Biochemist: The target is the Halobacterial output domain-containing protein of Salinadaptatus halalkaliphilus, possibly just one domain of it, and the binder is a nanobody.

Target sequence: MSDPTESQSHTTTRPISERVIRAVASHEGRDPLDLEPPLYDAINPESLDALFKQDTVDGRLTFEWQGYRIDVTADGSVDLTKR

Starting design: DVQLVESGGGLVQAGGSLRLSCAASGFTDDNSVMYWGRQAPGKGREWVSGIILPNGGKAYASSVKGRFTISRDNAKNTLYLQMNNLKPEDTALYYCVKLPLTRLYSYKVHEVSDYWGQGTQVTVSS

Computed backbone of the complex, before any changes:
């Protein structure tokens, strides 16, 4: 159930790993499909998707990938800082 | 036999420190997510801090960030929570949880249970 006409990025059901990939691809100006390597060098993507329990309302993960500091919060928000 | 056993709790004055341990047995080293939760008397469970193994990130609830540090000793298969600058509101039963490997692949299938320890009590006096 996705609403393509809304700016509700937090209401999509996309896994956090997919949101991270899309955020990096967007910042690099590239197609996400062209940036679909495993995150295993930095973080296990399946583990990233499972880290916060479904009912977690508060939590923040920080890691680095592809020269970015990546901050992910339990609500699914992704912030990038280029390093 | 999968088993999680917490230790290191106790009574401490506000401003003090404790280090909690969660000894895990019956797991392979490639199990990928562990976390600490806590439950104060009469309150719901609160997620506190998590770690993605073996080399992944560490995560914290905002209420403990900067005061608590999660870590893992792979050689001892032990998860730690270093708790500094403790406050009375940190008083709770602290428990560790480990997600089984099959749950990591089955985000669409909710049938695999997490493994839970019984907890260790932390009491912070003012």
């Amino acid at each position: 159930m996705s609403d393509p006409t809304e700016s509700q990025s937090h209401t999509t059901t996309r896994p956090i790993s997919e949101r991270v990939i899309r955020a990096v691809a967007s910042h690099e100006g590239r197609d996400p499909l062209d940036l679909e390597p495993p995150l295993y060098d930095a973080i296990n993507p399946e583990s990233l998707d499972a880290l916060f329990k479904q009912d977690t309302v508060d939590g923040r993960l920080t890691f680095e990938w592809q020269g970015y500091r990546i901050d992910v919060t339990a609500d699914g928000s992704v912030d990038l800082t280029k390093r | 036999d999968v088993q999680l056993v917490e230790s290191g709790g106790g009574l401490v004055q506000a401003g003090g420190s404790l280090r909690l341990s969660c000894a895990a047995s019956g797991f392979t080293d490639d199990n990928s997510v562990m976390y600490w939760g806590r439950q104060a008397p009469g309150k719901g469970r609160e997620w506190v801090s998590g770690i993605i193994l073996p080399n992944g990130g560490k995560a914290y609830a905002s209420s403990v960030k900067g005061r608590f540090t999660i870590s893992r000793d792979n050689a001892k298969n032990t998860l730690y929570l270093q708790m500094n600058n403790l406050k009375p509101e940190d008083t709770a039963l602290y428990y560790c949880v480990k997600l089984p490997l099959t749950r990591l692949y089955s985000y669409k299938v909710h049938e695999v249970s997490d493994y839970w320890g019984q907890g260790t009590q932390v009491t912070v006096s003012s």

How does this design sit on the target?

Structural biologist: All structures and binding effects here are computed, so treat them as plausible guesses, not measurements. Numbering is sequential along each chain, with no antibody scheme.

The binder's Val33 in CDR1, Ile52 and Ala59 in CDR2, and framework Trp47 cover a mostly hydrophobic patch including target Ile43, Leu48, Leu51, Phe52 and Leu61. Binder Tyr60 and target Arg60 share a backbone hydrogen bond. From CDR3, Leu99 and Leu104 rest on a target helix, and Asp114 forms a salt bridge with target Lys53.

Biochemist: What happens with glutamate in place of the binder's Lys58?

Structural biologist: This CDR2 lysine only grazes target Arg60, Leu61 and Thr62. The mutant comes out behind the start in the prediction. Glu58 makes a backbone hydrogen bond with target Thr62, but the pose shifts, taking binder Trp47 and Ala59 off target Phe52, and binder Leu99 off target Ala50. The lost packing probably outweighs the gains.

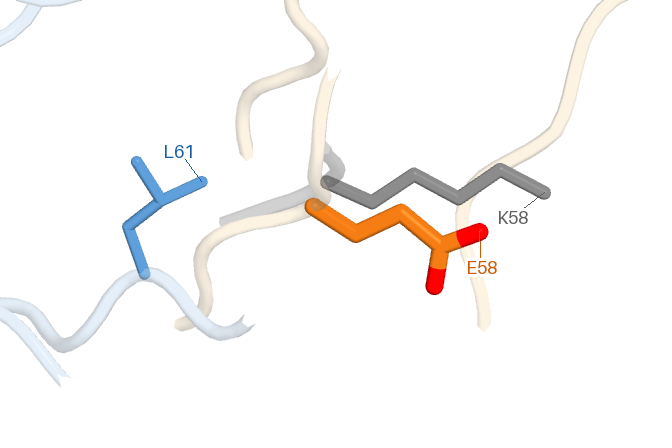
Glutamate in place of Lys58 near target Leu61, with the old side chain gray, the new one orange and the target blue. The close-ups each come from a single predicted structure, whose polar contacts are dashed; the description keeps to bonds found in a majority of the models.

Biochemist: And alanine in place of Lys58?

Structural biologist: That removes the same lightly engaged side chain, and predicted binding is far weaker than at the start. No reliable pose emerges. The lysine's sparse contacts don't explain so large a loss.

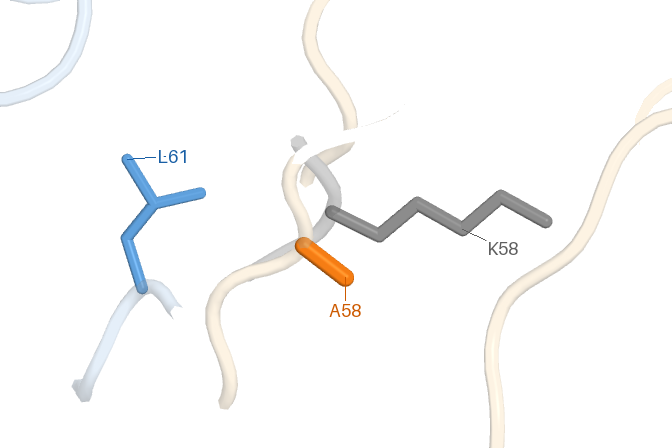
Alanine in place of Lys58, near target Leu61.

Biochemist: What about isoleucine in place of the binder's Gly57?

Structural biologist: This CDR2 glycine hardly reaches target Ile43, Leu61 and Thr62. The replacement is predicted to be beneficial, and the mutant becomes the running best, on which further replacements build. Ile57 lies against target Ile43, Leu61 and Phe63, although binder Ile52 loses target Leu48. The branched side chain probably covers hydrophobic surface that glycine leaves open.

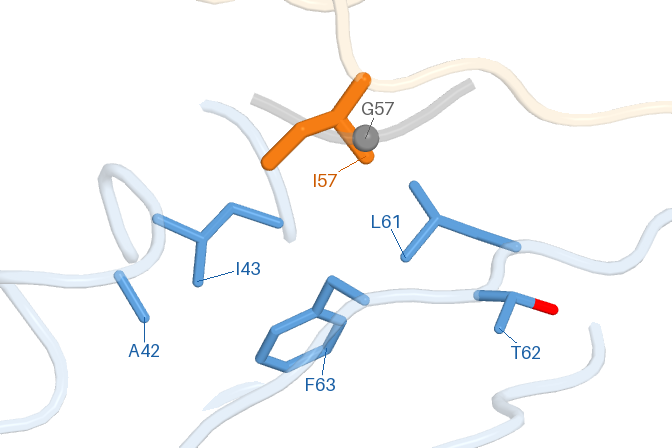
Isoleucine in place of Gly57, with target Ile43, Leu61 and Phe63.

Biochemist: Suppose the binder has arginine in place of Asn55 and serine in place of Ala59.

Structural biologist: Both are in CDR2, where Asn55 brushes target Ala42 and Ala59 sits against target Phe52 and Leu61. The pair is predicted to be strongly deleterious. Arg55 hydrogen-bonds to the backbone of target Asp41, and binder Asn31 to target Tyr40, but Ser59 retains only target Leu61. A hydroxyl may suit that greasy patch poorly, though neither replacement is tested alone.

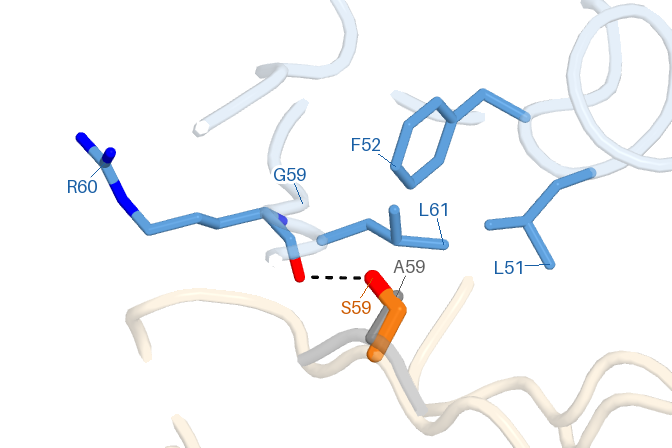
Serine in place of Ala59, with target Leu51, Phe52 and Leu61.

Biochemist: How about alanine in place of Tyr35, with serine in place of Asn55?

Structural biologist: Tyr35 in CDR1 leans on target Lys53, and binder Asn55 skims target Ala42. This mutant falls far behind the running best in the prediction. Neither new residue holds a consistent contact. Losing the aromatic ring could leave a gap, but Asn55 changes in both this mutant and the previous one, so it is also a suspect.

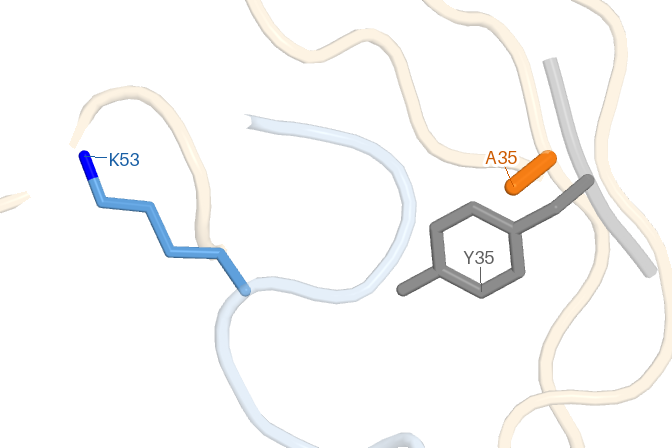
Alanine in place of Tyr35, beside target Lys53.

Biochemist: And serine in place of Ile52, with glutamate in place of Leu99?

Structural biologist: Binder Ile52 contacts target Ile43, Ser47 and Leu51, while binder Leu99 meets target Ala50 and Lys53. Predicted binding is much weaker, with no dependable pose. Polar groups are costly to bury where hydrocarbon used to be, which may be the trouble at either position or both.

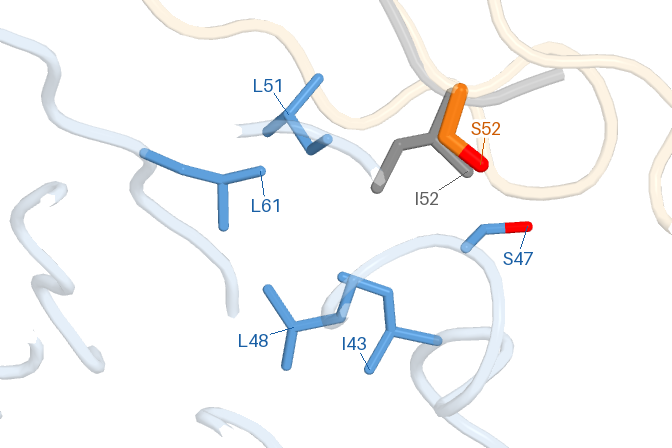
Serine in place of Ile52, with target Ile43, Ser47 and Leu51.

Biochemist: What does aspartate in place of Leu104 do?

Structural biologist: That CDR3 leucine rests on target Glu46. The replacement is predicted to be neutral, so it isn't kept. Asp104 has no lasting contact, while binder Asn31 gains a hydrogen bond to target Asn44. Either the leucine contributes little or the new bond compensates.

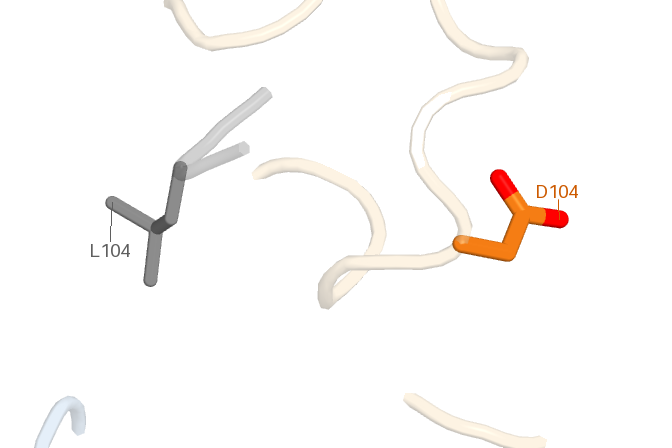
Aspartate in place of the binder's Leu104.

Biochemist: What about lysine in place of Ile52?

Structural biologist: Here the binder's contact with target Ile43, Ser47 and Leu51 is altered on its own. The replacement is predicted to be very harmful, and the binder cannot be placed with confidence. This hydrophobic patch probably offers nothing to offset burying a charge.

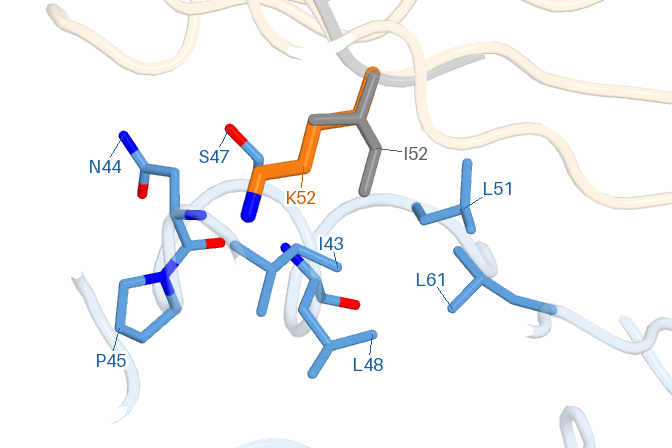
Lysine in place of Ile52, with target Ile43, Ser47, Leu48 and Leu51.

Biochemist: And phenylalanine in place of Tyr35?

Structural biologist: The binder's tyrosine lies against target Lys53. Removing its hydroxyl is predicted to be harmless, but brings no gain, so tyrosine stays. Phe35 makes no steady contact, suggesting that this touch on the lysine is dispensable. Whether the ring itself matters remains open.

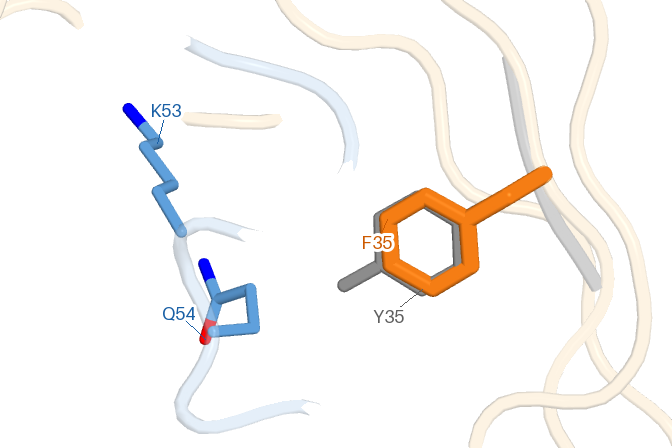
Phenylalanine in place of Tyr35, with target Lys53 and Gln54.

Biochemist: How does proline in place of Ile52 fare?

Structural biologist: Again, the binder's isoleucine covers target Ile43, Ser47 and Leu51. The mutant comes out far behind in the prediction and has no convincing pose. Proline is nonpolar, but it is shorter and constrains the backbone. The position seems to need isoleucine's shape as well as its hydrophobicity.

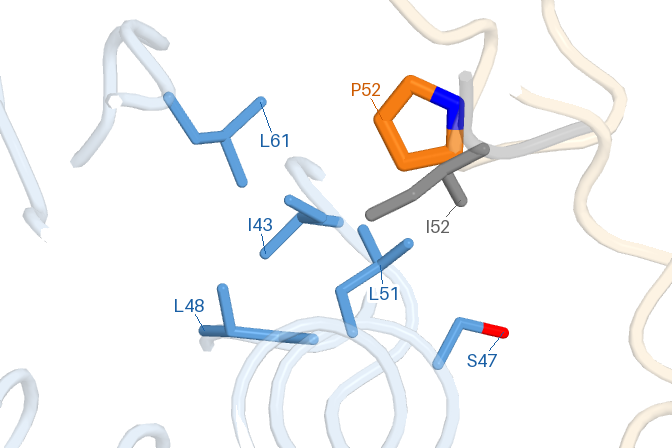
Proline in place of Ile52, with target Ile43, Leu48, Leu51 and Leu61.

Biochemist: What about tryptophan in place of Tyr105?

Structural biologist: This CDR3 tyrosine just brushes target Glu46. Predicted binding is about the same, and the running best stands. Trp105 finds no stable partner, so the larger ring probably adds little to the interface.

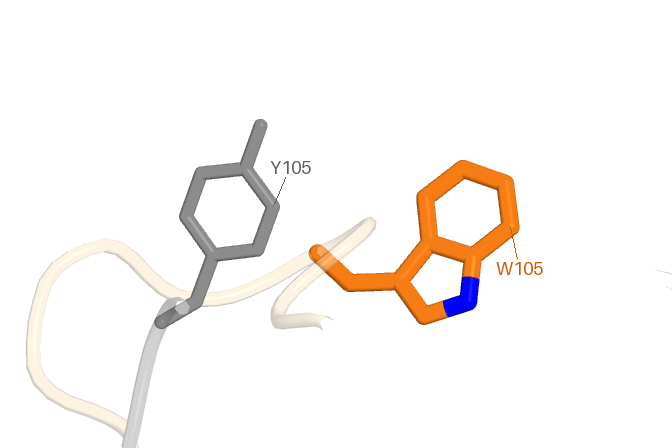
Tryptophan in place of the binder's Tyr105.

Biochemist: And valine in place of Leu101, with tyrosine in place of Val109?

Structural biologist: Both are in CDR3. Leu101 rests on target Ser47, and Val109 has no regular contact. The pair is predicted to be neutral and isn't carried forward. Val101 only skims target Asn44, Glu46 and Ser47, and Tyr109 remains unengaged, so these positions appear fairly tolerant.

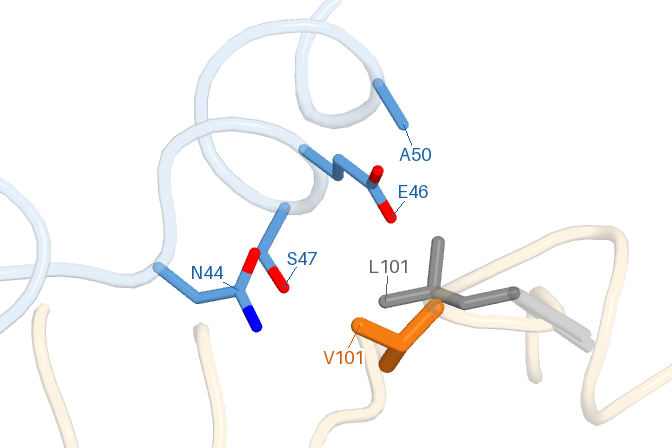
Valine in place of Leu101, with target Asn44, Glu46 and Ser47.

Biochemist: What happens with isoleucine in place of Pro54?

Structural biologist: This CDR2 proline has no persistent target contact. The replacement is predicted to be helpful and joins Ile57 in the running best. Ile54 itself only grazes target Asn44, but binder Asn55 now lies against target Ile43 and hydrogen-bonds to the backbone of target Asn44. Binder Ile52 trades target Leu51 for Leu48, and binder Ile57 loses target Phe63. The benefit may be indirect, with the loop settling differently once freed from proline.

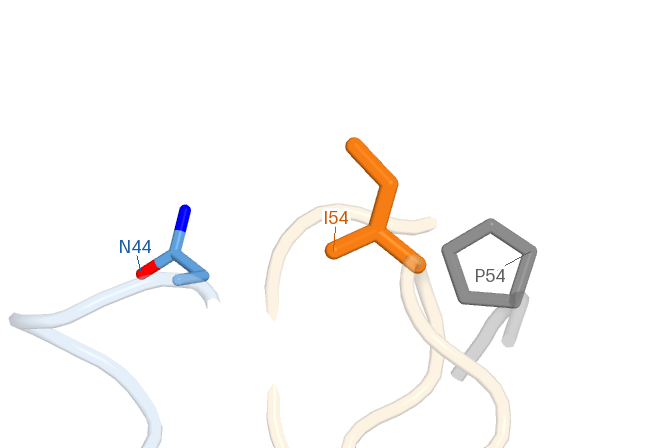
Isoleucine in place of Pro54, beside target Asn44.

Biochemist: How about tyrosine in place of Arg103?

Structural biologist: In the running best, this CDR3 arginine has no steady hold on the target. The mutant comes out level in the prediction, so arginine stays. Tyrosine finds no partner either, which probably accounts for the indifference.

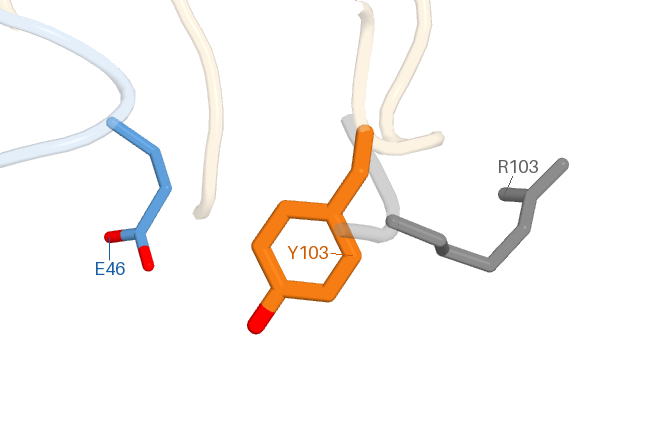
Tyrosine in place of Arg103, with target Glu46.

Biochemist: What about proline in place of Val33 and proline in place of Lys58?

Structural biologist: Binder Val33 sits on target Ser47 and Leu51, and binder Lys58 lightly touches target Arg60 and Leu61. Together the replacements are predicted to be highly deleterious, leaving no trustworthy pose. Pro58 might distort the backbone leading to binder Tyr60 and its hydrogen bond, but this mutant cannot separate the two prolines.

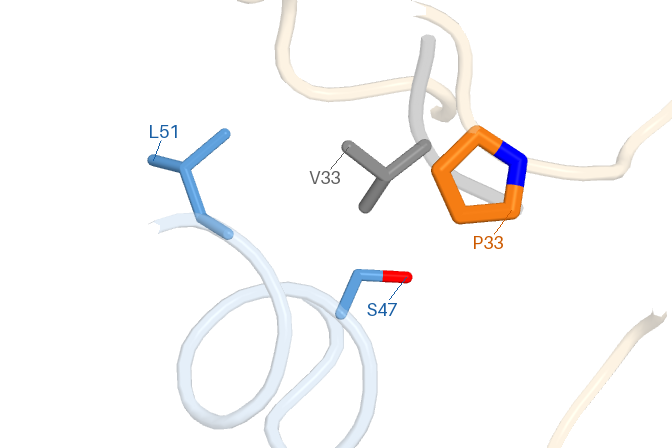
Proline in place of Val33, with target Ser47 and Leu51.

Biochemist: And glycine in place of Ser32, with proline in place of Val33?

Structural biologist: In CDR1, Ser32 scarcely meets target Ser47, while Val33 contacts target Ser47 and Leu51. Predicted binding is stronger, and this becomes the running best. Gly32 has no consistent contact, and Pro33 keeps only target Ser47. However, binder Ile52 gains target Leu51 and Leu61, and binder Ile54 settles onto target Asn44. The pair may reshape CDR1 so that CDR2 fits more closely, though neither earns the credit alone. Since Pro33 is tolerated here, suspicion for the previous mutant leans toward Pro58, unless Gly32 is what accommodates Pro33.

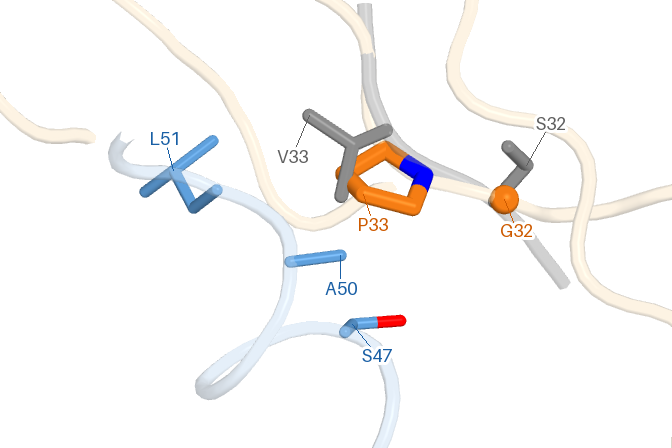
Glycine in place of Ser32 and proline in place of Val33, with target Ser47, Ala50 and Leu51.

Biochemist: Which design is best overall?

Structural biologist: The one carrying Gly32, Pro33, Ile54 and Ile57. It comes out far ahead of the start in the prediction, with a confidently modelled interface.

Final design: DVQLVESGGGLVQAGGSLRLSCAASGFTDDNGPMYWGRQAPGKGREWVSGIILINGIKAYASSVKGRFTISRDNAKNTLYLQMNNLKPEDTALYYCVKLPLTRLYSYKVHEVSDYWGQGTQVTVSS

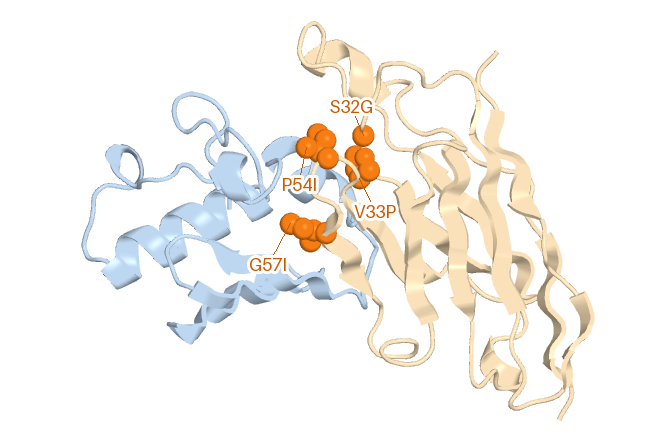
The whole final complex, with the target pale blue, the binder pale orange and side chains that differ from the start as orange spheres.

Biochemist: So what does this target want from a binder?

Structural biologist: The predictions favor hydrophobic coverage of target Ile43, Leu48, Leu51, Phe52 and Leu61. The binder supplies it with branched side chains at Ile52 and Ile57, a small one at Ala59 and an aromatic one at Trp47. Around them, binder Asn55, Tyr60 and Ser62 hydrogen-bond to target Asn44, Arg60 and Asp58, respectively. In the final model, binder Arg103 and Asp114 form salt bridges with target Glu46 and Lys53.

Within the binder, the predictions also favor Ile54 and the Gly32 and Pro33 pair, apparently for how they seat CDR2, while the replacements tried from Leu101 to Val109 make little difference. They argue for keeping Lys58 despite its few contacts, and against lysine or proline at position 52. With less certainty, because the changes come in pairs, they disfavor polar residues at 59 and 99, replacing Asn55, and removing the ring at 35.